# Shaping a minibinder for a Streptomyces tetratricopeptide repeat protein

The binder covers a mostly helical surface of its target, a tetratricopeptide repeat protein from an unclassified Streptomyces. The surface runs from the N-terminal helix across neighboring helices and loops, mixing hydrophobic side chains with charged and polar ones.

Target sequence: MTRLAYLTEVWRIELASLGNPAEALCGQGWHKEAEAIARGNMPRAEGHTAAALRCVLVRSLNGQGRYEEALAEAHRLAPPSARAGSGSLGIITATALHGLGRRTEAEAAARQALTACEQFLHRDHPRIQEARTLLARTTAEDPLP

Starting binder, 63 residues in three helices: MSEIEKVQDRIVKELLEYEKKNGELDEDSARKIFSKVFAEADPKLLKYFDFDFLVFLELMKKQ

Predicted starting complex, target first:
Amino acid sequence: MTRLAYLTEVWRIELASLGNPAEALCGQGWHKEAEAIARGNMPRAEGHTAAALRCVLVRSLNGQGRYEEALAEAHRLAPPSARAGSGSLGIITATALHGLGRRTEAEAAARQALTACEQFLHRDHPRIQEARTLLARTTAEDPLP
Amino acid sequence: MSEIEKVQDRIVKELLEYEKKNGELDEDSARKIFSKVFAEADPKLLKYFDFDFLVFLELMKKQ
């Protein structure tokens, strides 16, 4: 077995331990369940896997309206991740800031997230529309949940 | 096999074929392969792949 073949097997295993179940739960509105998965697996996780579980944690906390906790966890993310991930970090950060009523900061984070998404993601990527919707919310006068 | 697993399987196939033909795989080539596969995937699936490339890159660095 080549080094690359072994690496891809490890890659699949690590993604299974992250990822898809917790992200799917967040997408279905099961935020406490996603939080439990992220917190339960994080002590055993290192490097890139820990960073991804923390992103799930931040999304789950935002979905519960726990914005101060979400923002604190977002700030603890390992920032040197590939540029392809910077849009997702910006979205979760802007969401927390908006929920805290920090509108100017939320708008700036949402604009940066949209720029990153448009620069690095396929034009039909759902994160682009997510970032656009978030930016529109941060510029609206109504306080929204 | 889930639709998410089908996308992952295609990424693995493309990476292994690239290395076989070219003798090596670097970050730029891996990035292009992930981007190509994601561009061809159902856009509704892409939200499940925010970290797939990042995790792959970190594993490449560890060797």
């Amino acid at each position: 077995m080549t080094r690359l073949a072994y690496l891809t097997e490890v890659w699949r295993i690590e993604l299974a331990s992250l990822g898809n179940p917790a992200e799917a739960l967040c997408g279905q509105g099961w935020h406490k369940e996603a939080e439990a998965i992220a917190r339960g697996n994080m002590p055993r996780a290192e490097g890139h896997t820990a960073a991804a579980l923390r992103c799930v944690l931040v999304r789950s906390l935002n979905g519960q309206g726990r914005y101060e906790e979400a923002l604190a966890e977002a700030h603890r993310l390992a920032p040197p991740s590939a540029r392809a991930g910077s849009g997702s970090l910006g979205i979760i950060t802007a969401t927390a800031l908006h929920g805290l009523g920090r509108r100017t900061e939320a708008e700036a984070a949402a604009r940066q997230a949209l720029t990153a998404c448009e620069q690095f993601l396929h034009r039909d990527h759902p994160r682009i529309q997510e970032a656009r919707t978030l930016l529109a919310r941060t510029t609206a006068e109504d306080p929204l949940p | 096999m889930s639709e998410i697993e089908k996308v992952q399987d295609r990424i693995v196939k493309e990476l292994l074929e690239y290395e076989k033909k070219n003798g090596e795989l670097d970050e730029d080539s891996a990035r292009k392969i992930f981007s190509k596969v994601f561009a061809e995937a159902d856009p509704k699936l892409l939200k499940y792949f925010d970290f797939d490339f990042l995790v792959f890159l970190e594993l490449m660095k560890k060797q």

All structures and binding outcomes here come from computation, and none has been measured. Each mutant is made from, and compared with, the running best, which at first is the starting binder.

## Gln8→Pro

What does Gln8→Pro do in the binder's first helix?

Predicted affinity decreases. Gln8 rests against target Trp11 and Arg12 and hydrogen-bonds to the arginine, whereas the mutant cannot be placed reliably. Proline lacks glutamine's amide and tends to disrupt helices, and either could explain the loss.

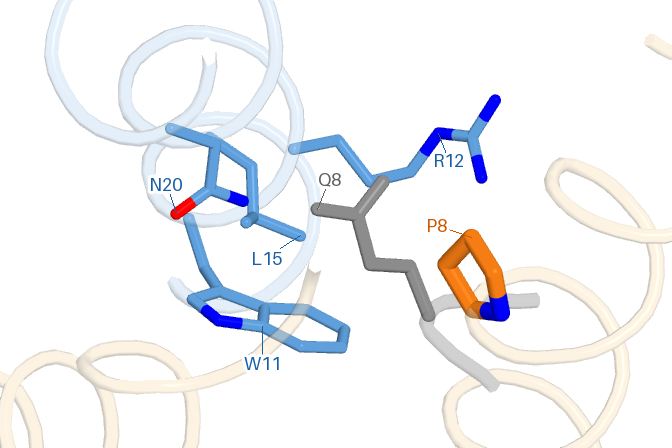
Gln8→Pro, with the old side chain gray, the new one orange, and target Trp11, Arg12, Leu15 and Asn20 blue. Each close-up shows one of several predicted models, with close polar atoms joined by dashes; the description keeps to bonds found in a majority of the models.

## Asp50→Tyr

How does Asp50→Tyr fare in the third helix?

This mutant is expected to be a weaker binder. Although close to the like charge of target Glu23, Asp50 forms salt bridges with target Arg59 and Arg127 and a hydrogen bond with Ser88. Tyrosine's placement is uncertain, but losing the charge that pairs with the arginines is a likely cost.

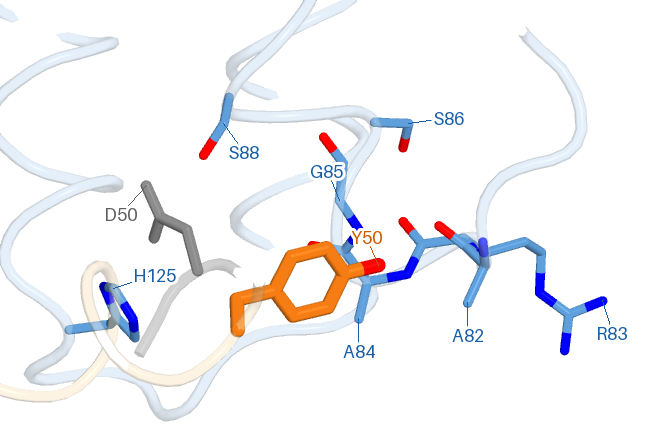
Asp50→Tyr, overlaid on the earlier pose, near target Arg83, Ser86, Ser88 and His125.

## Leu54→Val

What follows from Leu54→Val, a turn further along?

The substitution is computed to be unfavorable. Leu54 touches target Ala82, and no dependable arrangement emerges with valine. Its shorter, branched side chain may reach less well and suit the helix less.

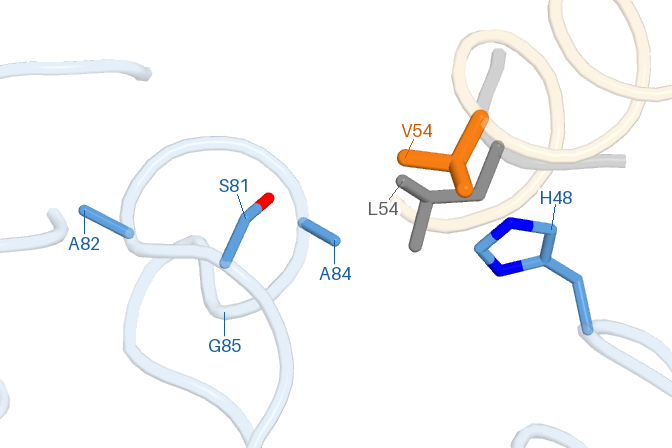
Leu54→Val beside target His48, Ala82 and Ala84.

## Leu15→His

How does the binder respond to Leu15→His in its first helix?

Histidine is predicted to weaken binding. Binder Leu15 only grazes target Leu4 and Thr8, and the mutant's position is unresolved, so contacts explain little. The leucine may help the binder's own helices pack.

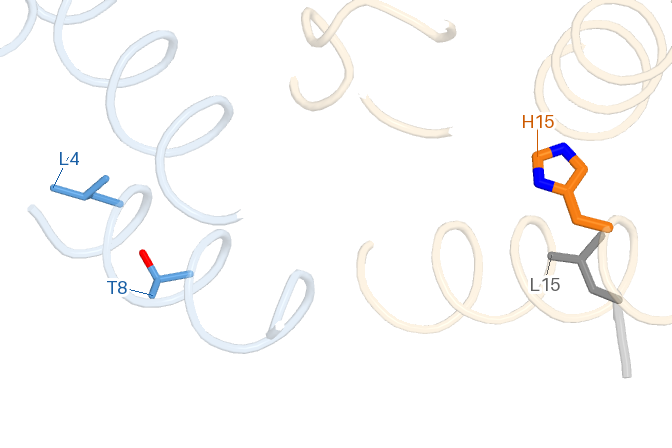
Binder Leu15→His near target Leu4 and Thr8.

## Phe56→Leu

What happens with Phe56→Leu in the third helix?

Predicted affinity falls. Phe56 lies against a hydrophobic patch of target Leu4, Leu7 and Trp11. The mutant has no reliable docking, perhaps because leucine cannot fill the space of the aromatic ring.

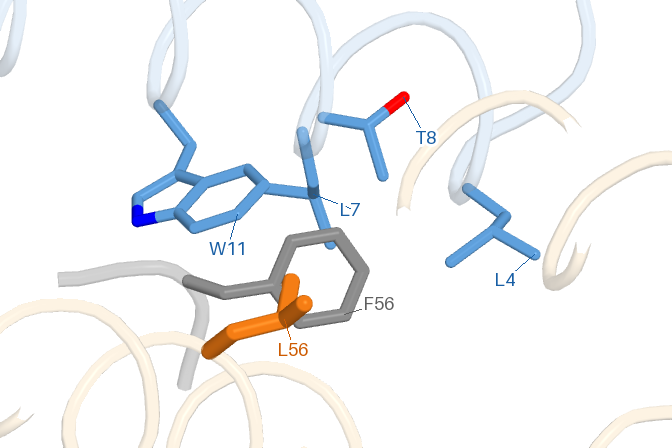
Phe56→Leu facing target Leu4, Leu7, Thr8 and Trp11.

## Leu16→Glu

What is the effect of Leu16→Glu in the first helix?

A weaker binder is expected, so the starting design remains the running best. Leu16 meets target Leu4 and Ala5. Where glutamate sits is unclear, but these nonpolar neighbors probably offer its charge no partner.

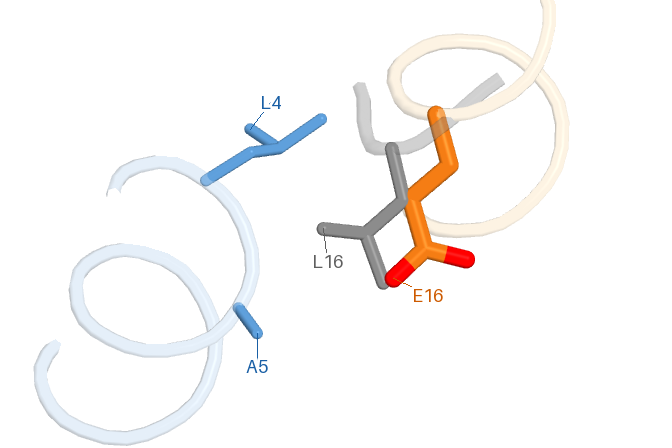
Leu16→Glu beside target Leu4 and Ala5.

## Lys61→Glu

What does the charge reversal Lys61→Glu do near the binder's C-terminus?

Predicted affinity increases, and this mutant becomes the running best. Neither lysine nor glutamate keeps a steady contact with the target at this stage, so direct contacts do not explain the gain.

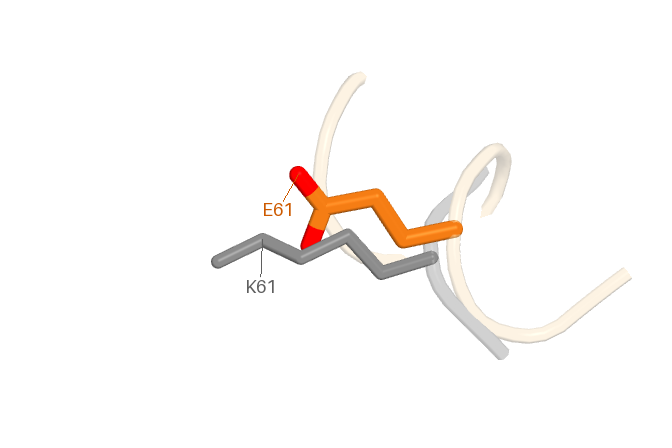
Lys61→Glu, with no target residue near enough to be drawn.

## Lys47→Pro

With Glu61 in place, how does Lys47→Pro fare in the third helix?

It is predicted to weaken binding greatly. Lys47 makes a backbone hydrogen bond to target Arg127, while the mutant cannot be positioned with confidence. Proline may distort the backbone that presents this bond.

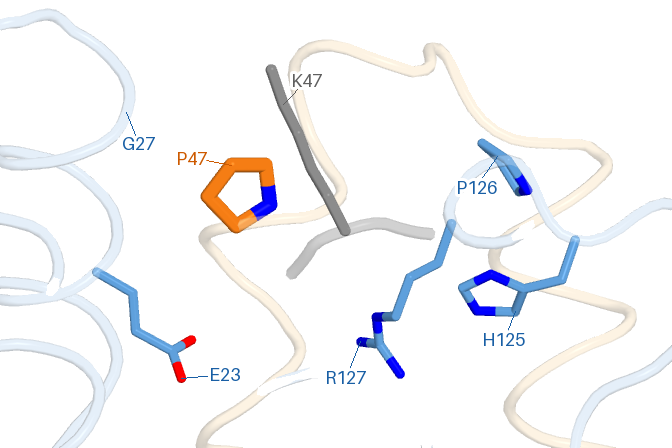
Lys47→Pro near target Glu23, Gly27, Pro126 and Arg127.

## Phe56→Tyr

What comes of adding a hydroxyl through Phe56→Tyr?

The substitution is computed to be highly unfavorable. Phenylalanine's fit against target Leu4, Leu7 and Trp11 gives way to an uncertain complex. Together with the leucine result, this suggests that both shape and nonpolar character matter here.

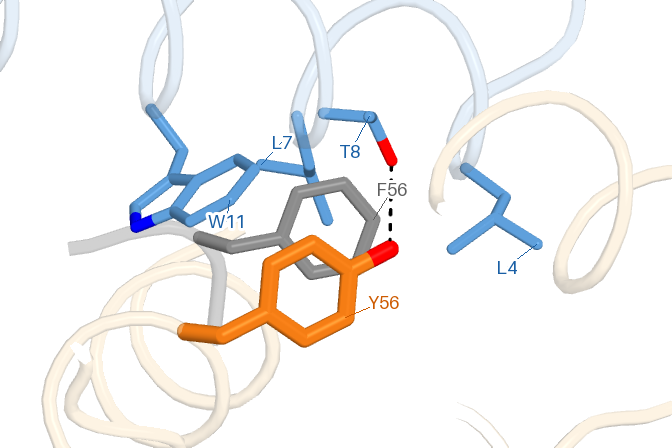
Phe56→Tyr facing target Leu4, Leu7, Thr8 and Trp11.

## Val12→Ile

How does Val12→Ile play out in the first helix?

Predicted affinity is about the same, and the running best keeps valine. Both side chains touch target Thr8 and Trp11, though only valine also contacts Arg12. The site seems to accept an extra carbon without benefit.

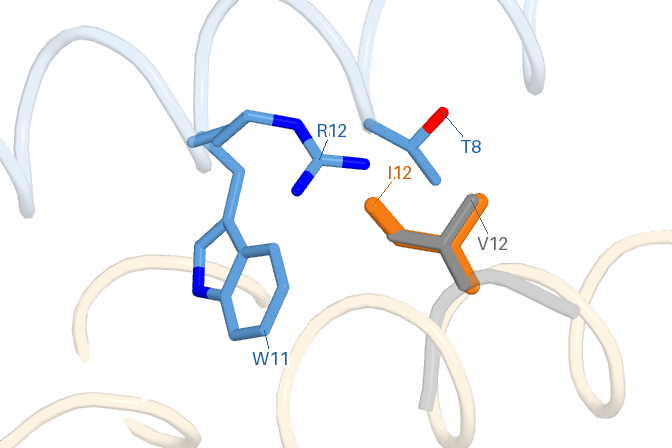
Val12→Ile against target Thr8, Trp11 and Arg12.

## Leu46→Val

What does Leu46→Val do early in the third helix?

The mutant is expected to be a much stronger binder and becomes the running best. Leu46 lies against target His125 and Pro126, with a backbone hydrogen bond to His125. Valine keeps only the Pro126 contact, and the binder shifts.

In the second helix, binder Arg31 gains a hydrogen bond to target Ser86, while binder Ser35 meets target Leu121 and hydrogen-bonds to the backbone of His122. The binder gives up the Lys47 backbone bond to target Arg127, the Phe51 contact with target Cys55, and the Glu58 packing against target His48. The smaller side chain may allow a better overall seating.

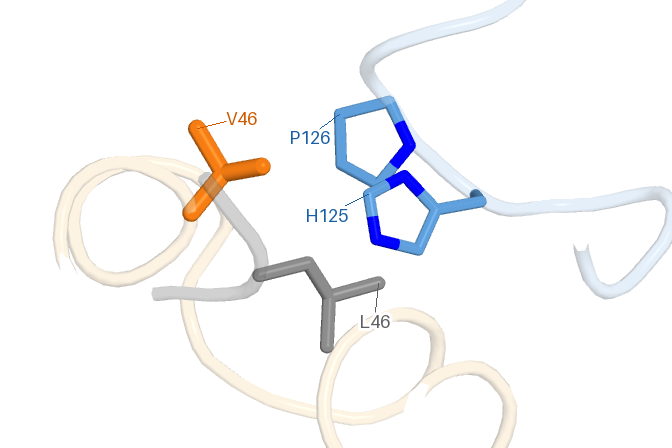
Leu46→Val beside target His125 and Pro126.

## Phe51→Leu

In the binder carrying Val46 and Glu61, what does Phe51→Leu change?

Predicted binding is essentially unchanged, and Phe51 stays. Its ring reaches from the third helix to target Leu18, Ala22, Glu23, Ala52, Leu53 and Val56. Leucine meets target Leu15, Pro21 and Ala52, and binder Val55 picks up target Thr49. The new packing may offset what is lost.

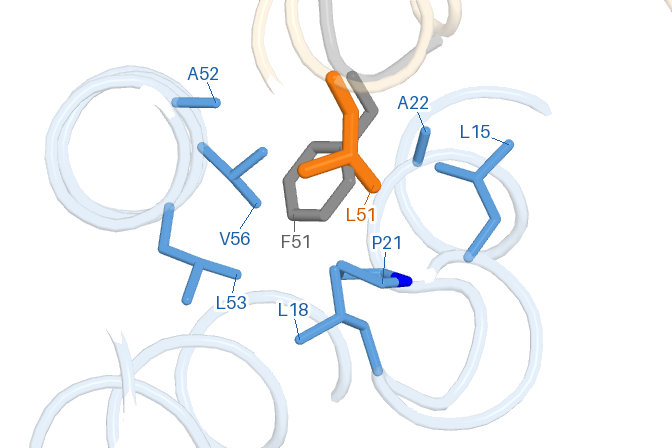
Phe51→Leu among target Leu15, Leu18, Pro21, Ala52 and Val56.

## Leu15→Glu

What results from Leu15→Glu in the binder's first helix?

Predicted affinity decreases sharply. The leucine now only brushes target Leu4, and the mutant has no trustworthy placement. As with histidine, so marginal a contact hardly explains the loss, and disturbed packing within the binder is a possible cause.

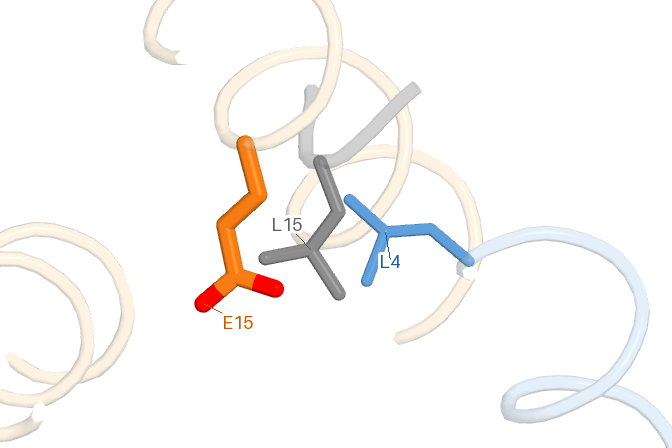
Binder Leu15→Glu near target Leu4.

## Arg31→Trp

How does Arg31→Trp fare in the second helix?

A far weaker binder is expected. Arg31 hydrogen-bonds to target Ser86 and the backbone of Arg83, despite the latter's like charge, and leans on target Phe120. Tryptophan touches target Arg83, Phe120 and Leu121 without those bonds, and binder Phe49 loses contact with target Leu121 and Arg127. The bulky ring probably sacrifices polar anchoring and unsettles nearby packing.

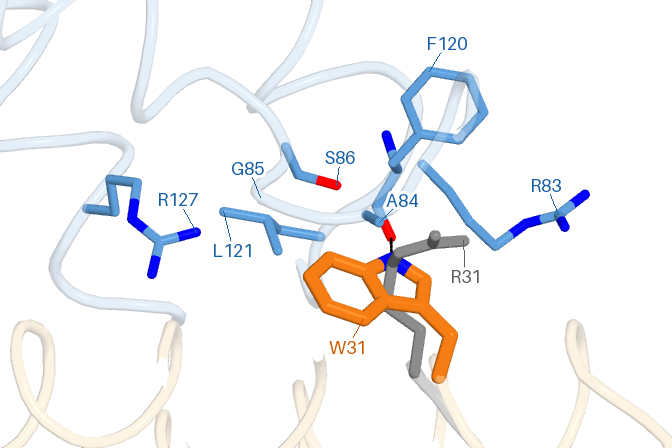
Arg31→Trp near target Arg83, Ser86, Phe120 and Leu121.

## Glu58→Tyr

What happens with Glu58→Tyr late in the third helix?

The substitution is computed to be strongly unfavorable. Glu58 sits near the like charge of target Glu46, but touches target Gly47 and hydrogen-bonds to the backbone of His48. The mutant's geometry is in doubt, and tyrosine may be too bulky to reproduce that bond.

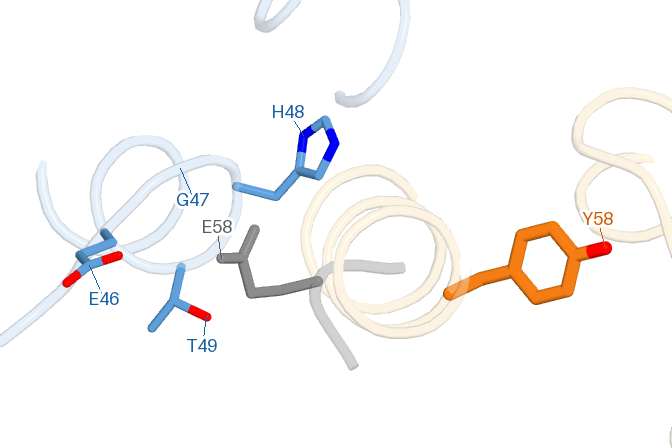
Glu58→Tyr, overlaid on the earlier pose, beside target Glu46, Gly47, His48 and Thr49.

## Leu54→Phe

What is the effect of Leu54→Phe in the same helix?

Phenylalanine is predicted to weaken binding substantially. Leu54 now contacts target His48, Ala52 and Ala84. The ring keeps these and adds target Ala51 and Gly85, so the contacts alone do not explain the result. Given the earlier loss with valine, this site may need leucine's particular size and shape.

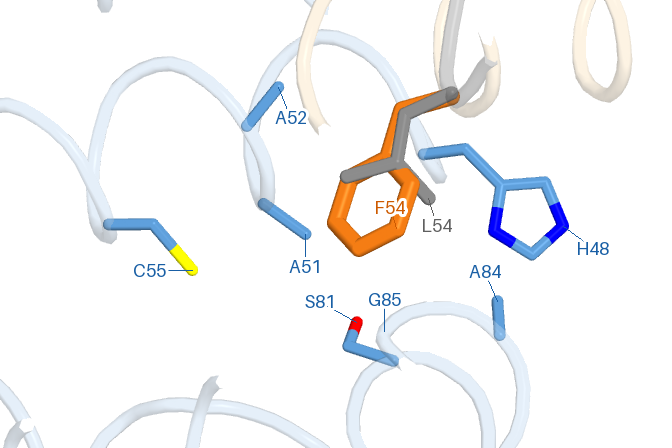
Leu54→Phe among target His48, Ala51, Ala52, Ala84 and Gly85.

## Phe56→Met

How does the binder respond to Phe56→Met?

Predicted affinity drops steeply. Phe56 still rests on target Leu4, Leu7 and Trp11, whereas the mutant finds no convincing placement. Methionine is hydrophobic but flexible, and probably cannot stand in for a flat, rigid ring.

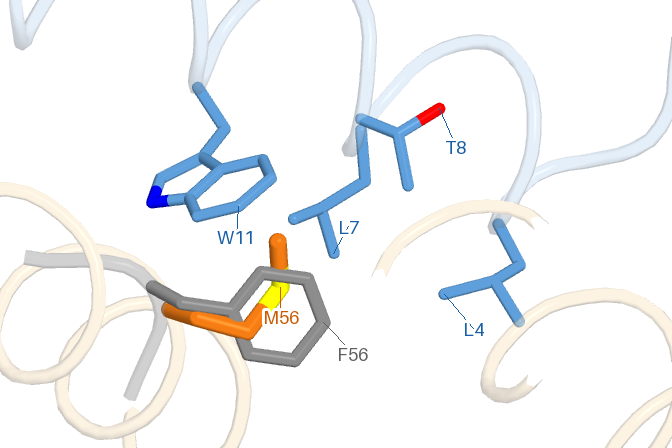
Phe56→Met, overlaid on the earlier pose, facing target Leu4, Leu7, Thr8 and Trp11.

## The final design

The best design overall carries Leu46→Val and Lys61→Glu. It is expected to be a much stronger binder than the start, and its interface is modelled with confidence.

Final sequence: MSEIEKVQDRIVKELLEYEKKNGELDEDSARKIFSKVFAEADPKLVKYFDFDFLVFLELMEKQ

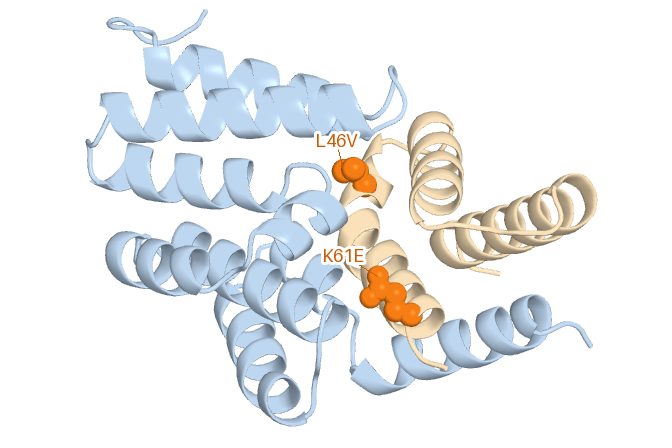
The final complex, with the target pale blue, the binder pale orange, and the substituted Val46 and Glu61 side chains as orange spheres.

## What this target wants from a binder

The predictions favor hydrophobic cover for the target's N-terminal helix, especially Leu4, Leu7 and Trp11. Binder Val12, Leu16, Phe56 and Leu59 contribute to it, with phenylalanine preferred at 56 over leucine, tyrosine and methionine. Leucine is the favored residue among those tried at binder positions 15 and 54, while 12 tolerates isoleucine and 51 tolerates leucine.

Around this packing, the predictions favor specific polar partners: binder Asp50 for target Arg59 and Arg127, binder Arg31 for target Ser86 and the Arg83 backbone, and binder Glu58 for the backbone of target His48. They also favor a compact valine at binder position 46, against target Pro126, and glutamate at 61. Glu61 hydrogen-bonds to target His48 in the final model, although its predicted benefit appears before that bond does.

The substitutions to avoid, by these predictions, are proline at binder positions 8 and 47, polar or charged replacements for the leucines at 15 and 16, and aromatic rings at 31, 50, 54 and 58, even where a ring touches more of the target.